Mutating a nanobody against a Parcubacteria DUF4258 protein

The target is a DUF4258 domain-containing protein from the Parcubacteria group, possibly just one domain of it: MDNSDIKIEFTRHALRKLNHRNIKRRDAIITALNPENVVLENNKFCAYKKHGKFYLKVVFRKLGNVLIIIAVHLADKVK

The starting nanobody, numbered sequentially along the chain, is: DVQLVESGGGSVQAGGSLRLSCAASGKTSSIQLMGWFRQAPGKEREGVAAGLAITGSTYYADSVKGRFTVSLDNAENTVYLQMNSLKPEDTALYYCAAIVEVRGVIPPPKNVDYWGQGTQVTVSS

In silico complex, binder last:
């Protein structure tokens, strides 16, 4: 199965945080799919990608071919 | 409970190419990152390239960017390293690495969960 079969879903919480922080869905998706760094904690992936002078942190889980984005944050550094 | 078997090492002249393979067996579904490290005589083991199993994203040490390409075949639990434009300083024992607990995309050796036996790459000038 190649990467073109990966589906992206957002929780309602993640969508509210994106809107509140004025972060585009596209930036969260790119961060999850092509991060500069990633850490696995408590069965969740914490992906990081540079976003201006900050990093975009995207927390997601994988269920089959679906990546479920749970949370989005701006971070000063990569963990 | 994961075994890694490397192949493809050898000797080549500077400017040449080699392709390394590493097949994983055992409880491979837990592997989140596979990659390559190398160790030259008298030096510390260093990360070279890695691929993230979940997304297929690839990552490289600065010294090999543009020359080396890592690729993952998740169906065969195999990672490859295509090494082009080889230099004498690439001479090293190359180790396959598998990581279950990802803490960085090219982690330090202490964060690697499973190692292969190593395959020698020798680049003569």
């Amino acid at each position: 199965m190649d990467n073109s079969d990966i589906k992206i879903e957002f929780t309602r919480h993640a969508l509210r945080k994106l809107n509140h922080r004025n972060i585009k869905r596209r930036d969260a998706i790119i961060t999850a799919l092509n991060p500069e760094n990633v850490v696995l904690e408590n069965n969740k992936f914490c992906a990081y990608k540079k976003h201006g002078k900050f990093y975009l942190k995207v927390v997601f889980r994988k269920l089959g071919n679906v990546l479920i984005i749970i949370a989005v944050h701006l971070a000063d550094k990569v963990k | 409970d994961v075994q890694l078997v490397e192949s493809g090492g050898g000797s080549v002249q500077a400017g040449g190419s080699l392709r390394l393979s590493c097949a994983a067996s055992g409880k491979t579904s837990s592997i989140q990152l596979m990659g390559w490290f190398r160790q030259a005589p008298g030096k510390e083991r260093e990360g070279v390239a890695a691929g993230l199993a979940i997304t297929g994203s690839t990552y490289y040490a600065d010294s090999v960017k543009g020359r080396f390409t890592v690729s993952l075949d998740n169906a065969e639990n195999t990672v490859y390293l295509q090494m082009n434009s080889l230099k004498p300083e690439d001479t090293a024992l190359y180790y396959c690495a598998a990581i279950v607990e990802v803490r960085g995309v090219i982690p330090p050796p202490k964060n690697v969960d499973y190692w292969g036996q190593g395959t020698q790459v020798t680049v003569s000038s």

All structures and outcomes here are model predictions, and none has been checked by experiment.

The first variant combines T55Y in the nanobody's CDR2 with R103F and G104L in CDR3, and predicted binding is weaker. In the starting design, T55 packs against target L33 and hydrogen bonds to its backbone, G104 pairs backbone to backbone with target V38, and R103 only grazes the surface. The variant cannot be placed reliably, so no single mutation can be blamed. The starting design remains the parent.

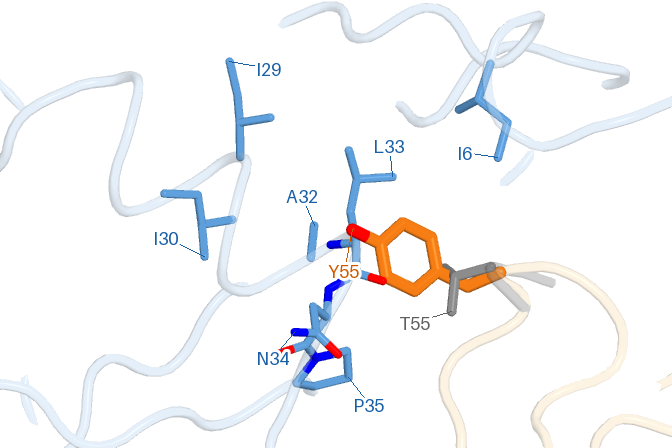
T55Y near target A32, L33 and N34, with the variant overlaid on the earlier pose, the old side chain gray, the new one orange and target residues blue. In every panel, a dashed line is a polar contact in that particular model; only those that persist from model to model count as bonds in the text.

G104Y on its own gives a predicted loss, again without a trustworthy pose. The parent's glycine hydrogen bonds to the backbone of target V38, which lies in a strand. With no side chain, glycine can approach closely and adopt unusual backbone angles, and tyrosine may interfere with either ability.

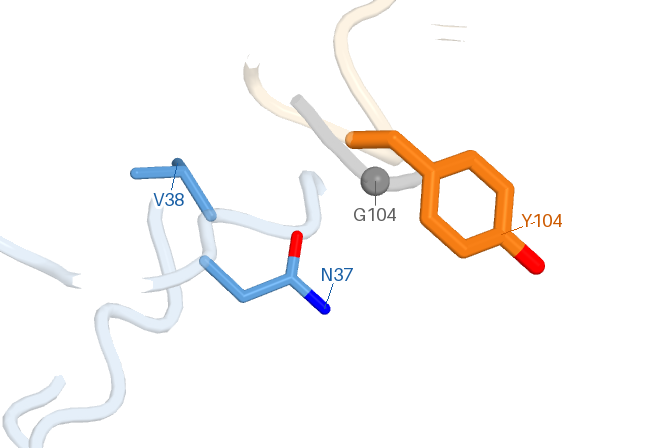
G104Y beside target N37 and V38.

With G56M and Y59S together in CDR2, predicted affinity rises. M56 brushes target M1, D2 and N3, where glycine only grazed N3. S59 gives up tyrosine's packing on target P35 and E36 and its hydrogen bond to the P35 backbone, and binder S57 loses its bond to the target L33 backbone. These mostly lost contacts do not explain the gain. This variant becomes the parent.

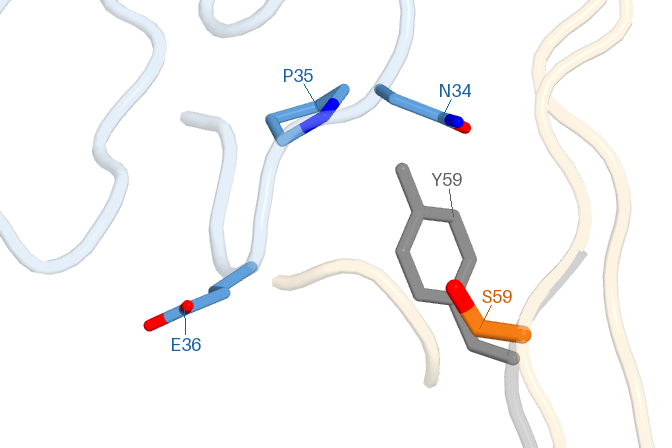
Y59S beside target N34, P35 and E36.

Combining S57T in CDR2 with E101Y and G104T in CDR3 makes a much poorer predicted binder, with no dependable pose. In the parent, S57 lies lightly against target L33 to P35, and E101 just reaches target L40. Replacing G104 is the natural suspect, given its backbone bond to target V38, but the other two mutations could contribute.

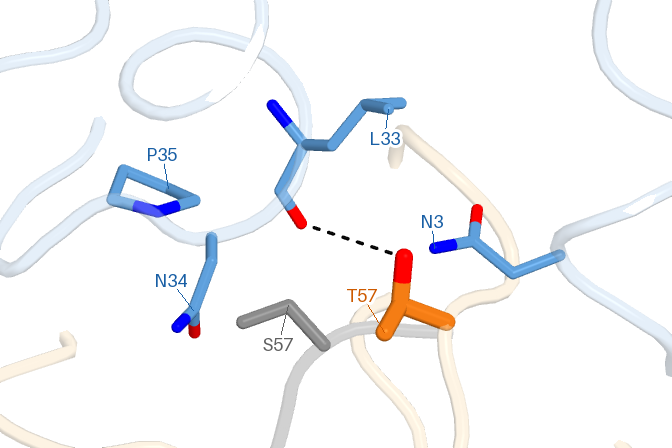
S57T near target L33, N34 and P35.

S59Y restores the original tyrosine, and predicted affinity falls. Where serine has no steady contact, the ring packs on target E36 and the hydrogen bond to the target P35 backbone returns. Serine is therefore preferred in this background, although the contacts would suggest the opposite. The parent keeps S59.

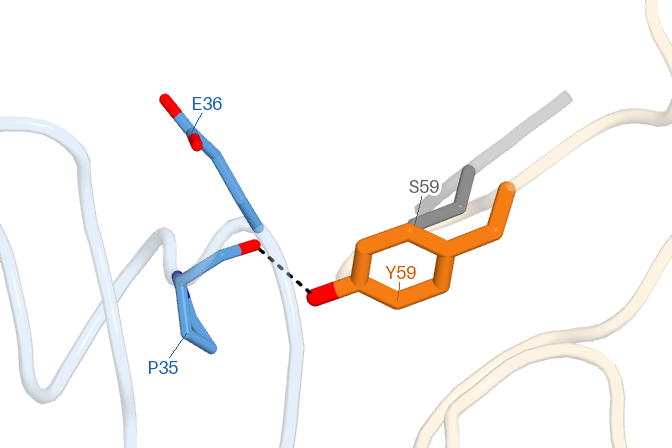
S59Y beside target P35 and E36.

Trying G104Y on the current parent gives a large predicted loss. The glycine still pairs with the backbone of target V38, and with tyrosine the model again fails to settle on a complex. The CDR2 mutations have evidently not made this spot more tolerant.

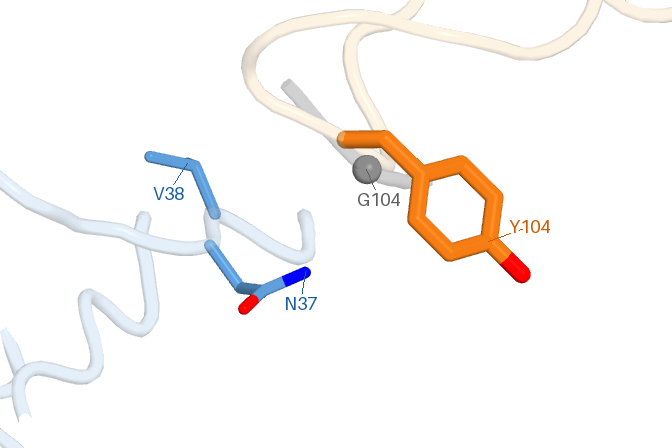
G104Y next to target N37 and V38.

With T55H alone, predicted binding is much weaker. The parent's threonine packs against target L33 and F60, whereas the histidine variant has no reliable pose. A compact, branched side chain probably fits between these hydrophobic residues better than a ring, which would also be consistent with the earlier variant containing T55Y.

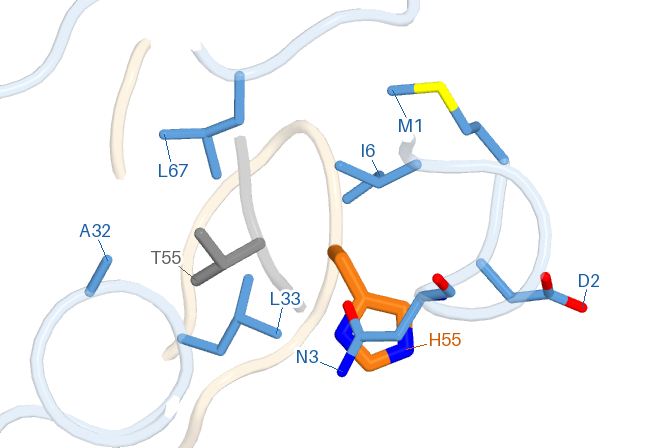
T55H near target N3, I6, L33 and L67, with the variant overlaid on the earlier pose.

M56W is a poorer predicted binder than the parent. Methionine makes only glancing contact with the target's N-terminal M1, D2 and N3, yet putting tryptophan there leaves the pose uncertain. Its rigid double ring may be hard to accommodate where a flexible chain can adjust.

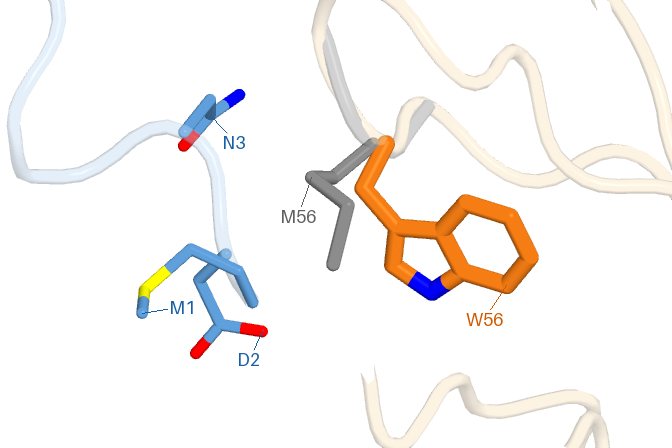
M56W near target M1, D2 and N3.

M56Y produces a predicted gain. Tyrosine itself only skims target N3, but nearby binder I54 gains a hydrogen bond from its backbone to target K62. The benefit may be indirect, through how CDR2 settles on the surface. Position 56 can thus take an aromatic residue, and tryptophan's problem is perhaps its size or shape. Y56 is carried forward.

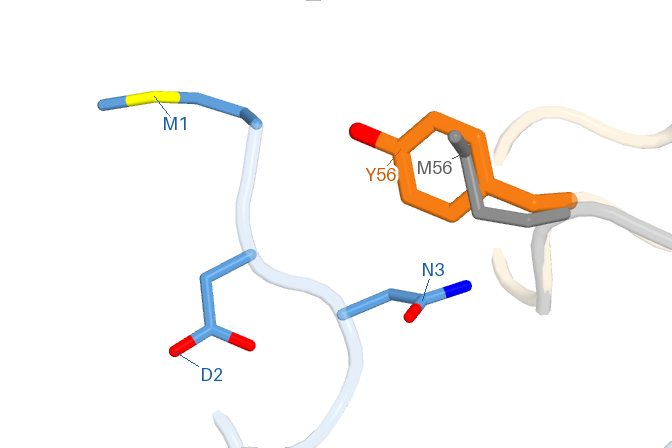
M56Y near target M1, D2 and N3.

When S57A is paired with V102M in CDR3, predicted affinity falls sharply. The parent's V102 packs on target V38 and pairs with the backbone of target L40, as suits a residue that favors extended strands, while S57 makes only light contact around target N34. No credible pose emerges, so the two effects cannot be separated.

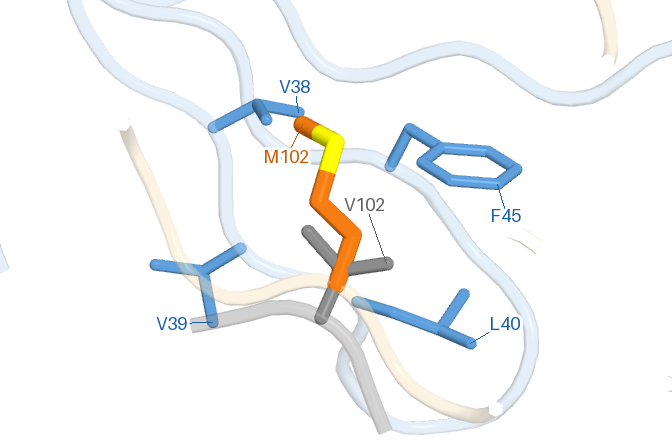
V102M near target V38, L40 and F45, with the variant overlaid on the earlier pose.

G104N with V105P also brings a large predicted loss, and the model cannot place the nanobody with confidence. In the parent, V105 packs along target E36, N37 and V38, right beside the backbone bond made by G104. Asparagine adds bulk, while proline restricts the backbone and removes an amide hydrogen, so either could upset this close approach.

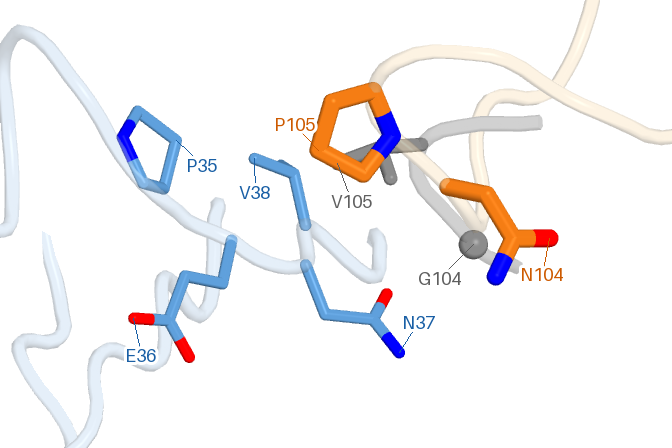
G104N and V105P along target P35, E36, N37 and V38.

I54V shortens a CDR2 side chain by one carbon, and predicted binding is stronger. Isoleucine packs on target F45 and K62. Valine keeps both contacts and the backbone hydrogen bond to K62, and adds packing on target F60. The smaller hydrophobic group plausibly sits more comfortably against this aromatic patch. V54 joins the parent.

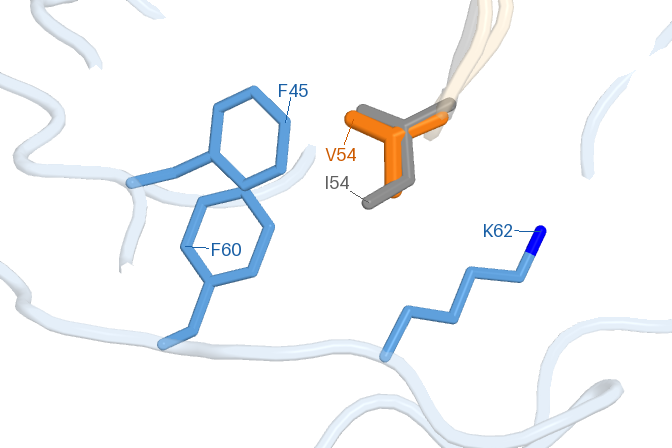
I54V against target F45, F60 and K62.

Repeating S57A and V102M on this parent makes a far poorer predicted binder. As before, the pair replaces a lightly engaged serine and the valine that lies along target V38 and L40, and the pose is unresolved. Having V54 does not rescue it.

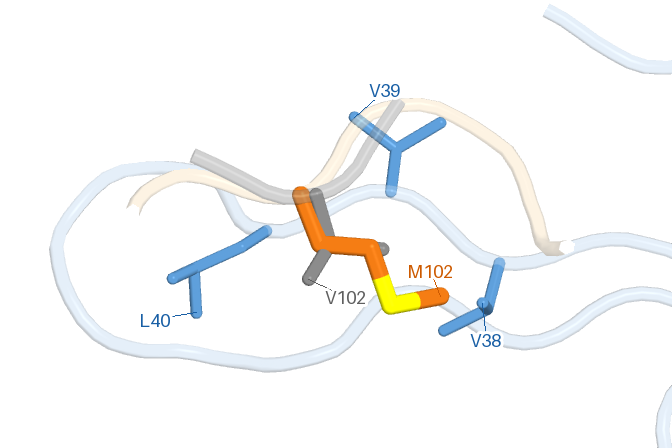
V102M near target V38, V39 and L40, with the variant overlaid on the earlier pose.

With E101I, V102M and G104H together, predicted binding is far weaker. E101 contributes little direct contact, but V102 and G104 supply the parent's backbone bonds to target L40 and V38. Changing both may dislodge CDR3 from the strand, though without a reliable pose that remains a guess.

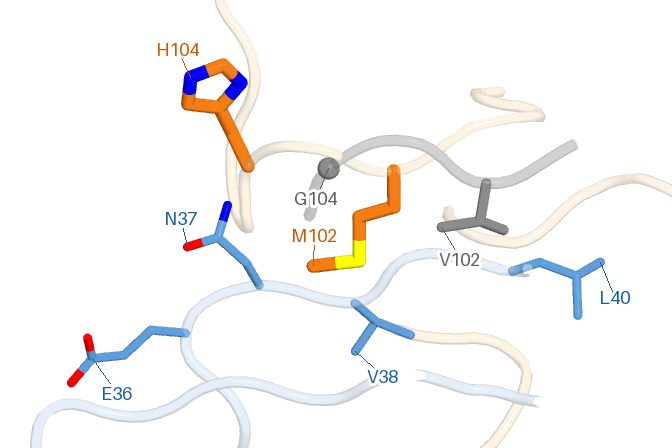
V102M and G104H near target E36, N37, V38 and L40.

V102M alone is a large predicted loss. This time there is a pose, and it has shifted. M102 packs on target E36, N37 and V38 and pairs with the backbone of V38 instead of L40, so CDR3 has slid along the strand. Binder G104 loses its bond to V38, V105 leaves target N37, and T55 leaves target F60. In exchange, binder L52 packs on target P35, T55 bonds to the target L33 backbone, and S57 bonds to target N34. Apparently these gains do not make up the cost, and the parent keeps V102.

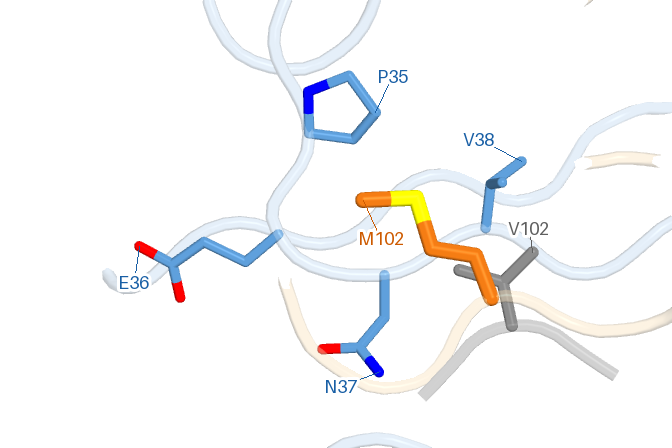
V102M along target P35, E36, N37 and V38, with the old binder overlaid on the new pose.

Combining S57A, S59Y and V102M gives a large predicted gain, and this variant becomes the parent. The pose shifts in much the same way, with M102 lying on target E36 to V38 and taking over the V38 backbone bond from G104. A57 packs on target N34, which serine only grazed, and Y59 hydrogen bonds to the target P35 backbone, where S59 had no steady contact. Binder Q32 picks up target V38, L52 picks up P35, and T55 trades F60 packing for a bond to the L33 backbone.

The same variant without S59Y was a far poorer predicted binder, so tyrosine is decisive in this setting, even though it was a predicted loss alongside V102 and S57. A reasonable inference is that its bond to P35 helps secure the shifted pose. Whether A57 is needed is not isolated.

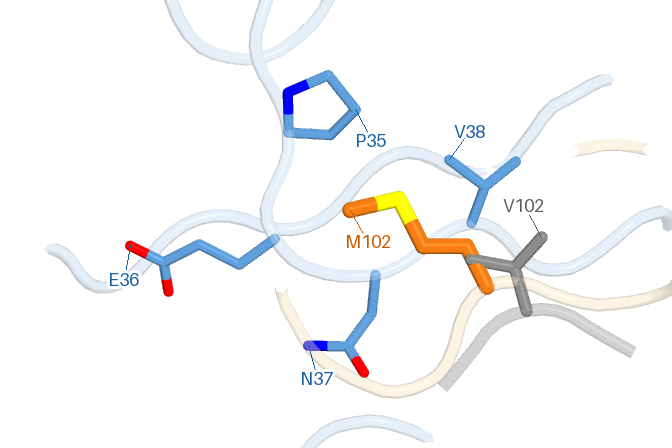
V102M against target P35, E36, N37 and V38, with the old binder overlaid on the new pose.

That last variant is the best overall, a far better predicted binder than the start, with a confidently modelled interface. It carries I54V, G56Y, S57A and V102M, with the original Y59 restored: DVQLVESGGGSVQAGGSLRLSCAASGKTSSIQLMGWFRQAPGKEREGVAAGLAVTYATYYADSVKGRFTVSLDNAENTVYLQMNSLKPEDTALYYCAAIVEMRGVIPPPKNVDYWGQGTQVTVSS

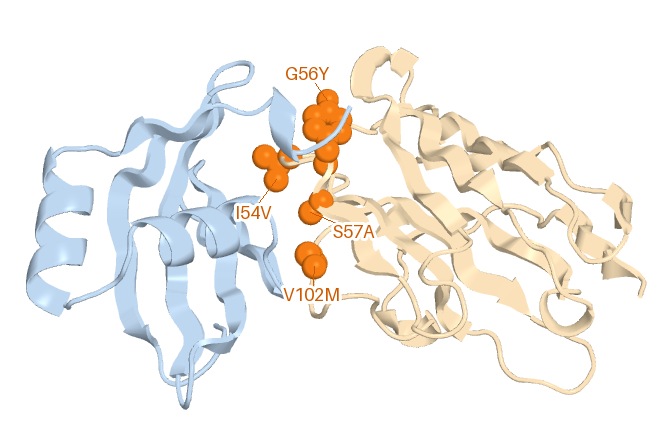
The whole final complex, with the target pale blue, the binder pale orange and side chains that differ from the start as orange spheres.

For this target, the predictions favor a CDR3 that pairs backbone to backbone with the strand at target E36 to V38. In the final pose, binder M102 bonds to V38 and lays its long hydrophobic side chain along the strand, while G104 bonds to E36 and N37. Binder V105 packs on target E36, and R103 reaches the backbone of target K79.

In CDR2, they favor a small hydrophobic residue at 54 against target F45, F60 and K62, and a compact threonine at 55 that both packs on and hydrogen bonds to target L33. Binder L52 covers target P35 and V38, Y56 rests on target M1 and D2, and A57 sits against target N34. Position 59 depends on context, with serine preferred in the original pose and tyrosine, bonded to target P35, in the shifted one.

The predictions argue against replacing G104, since every variant that did so fared worse, although only tyrosine was tried alone and none was tried in the final background. They also disfavor histidine and possibly other rings at 55, tryptophan at 56, and M102 without Y59, a methionine that pays off only in the variant that also has A57 and Y59.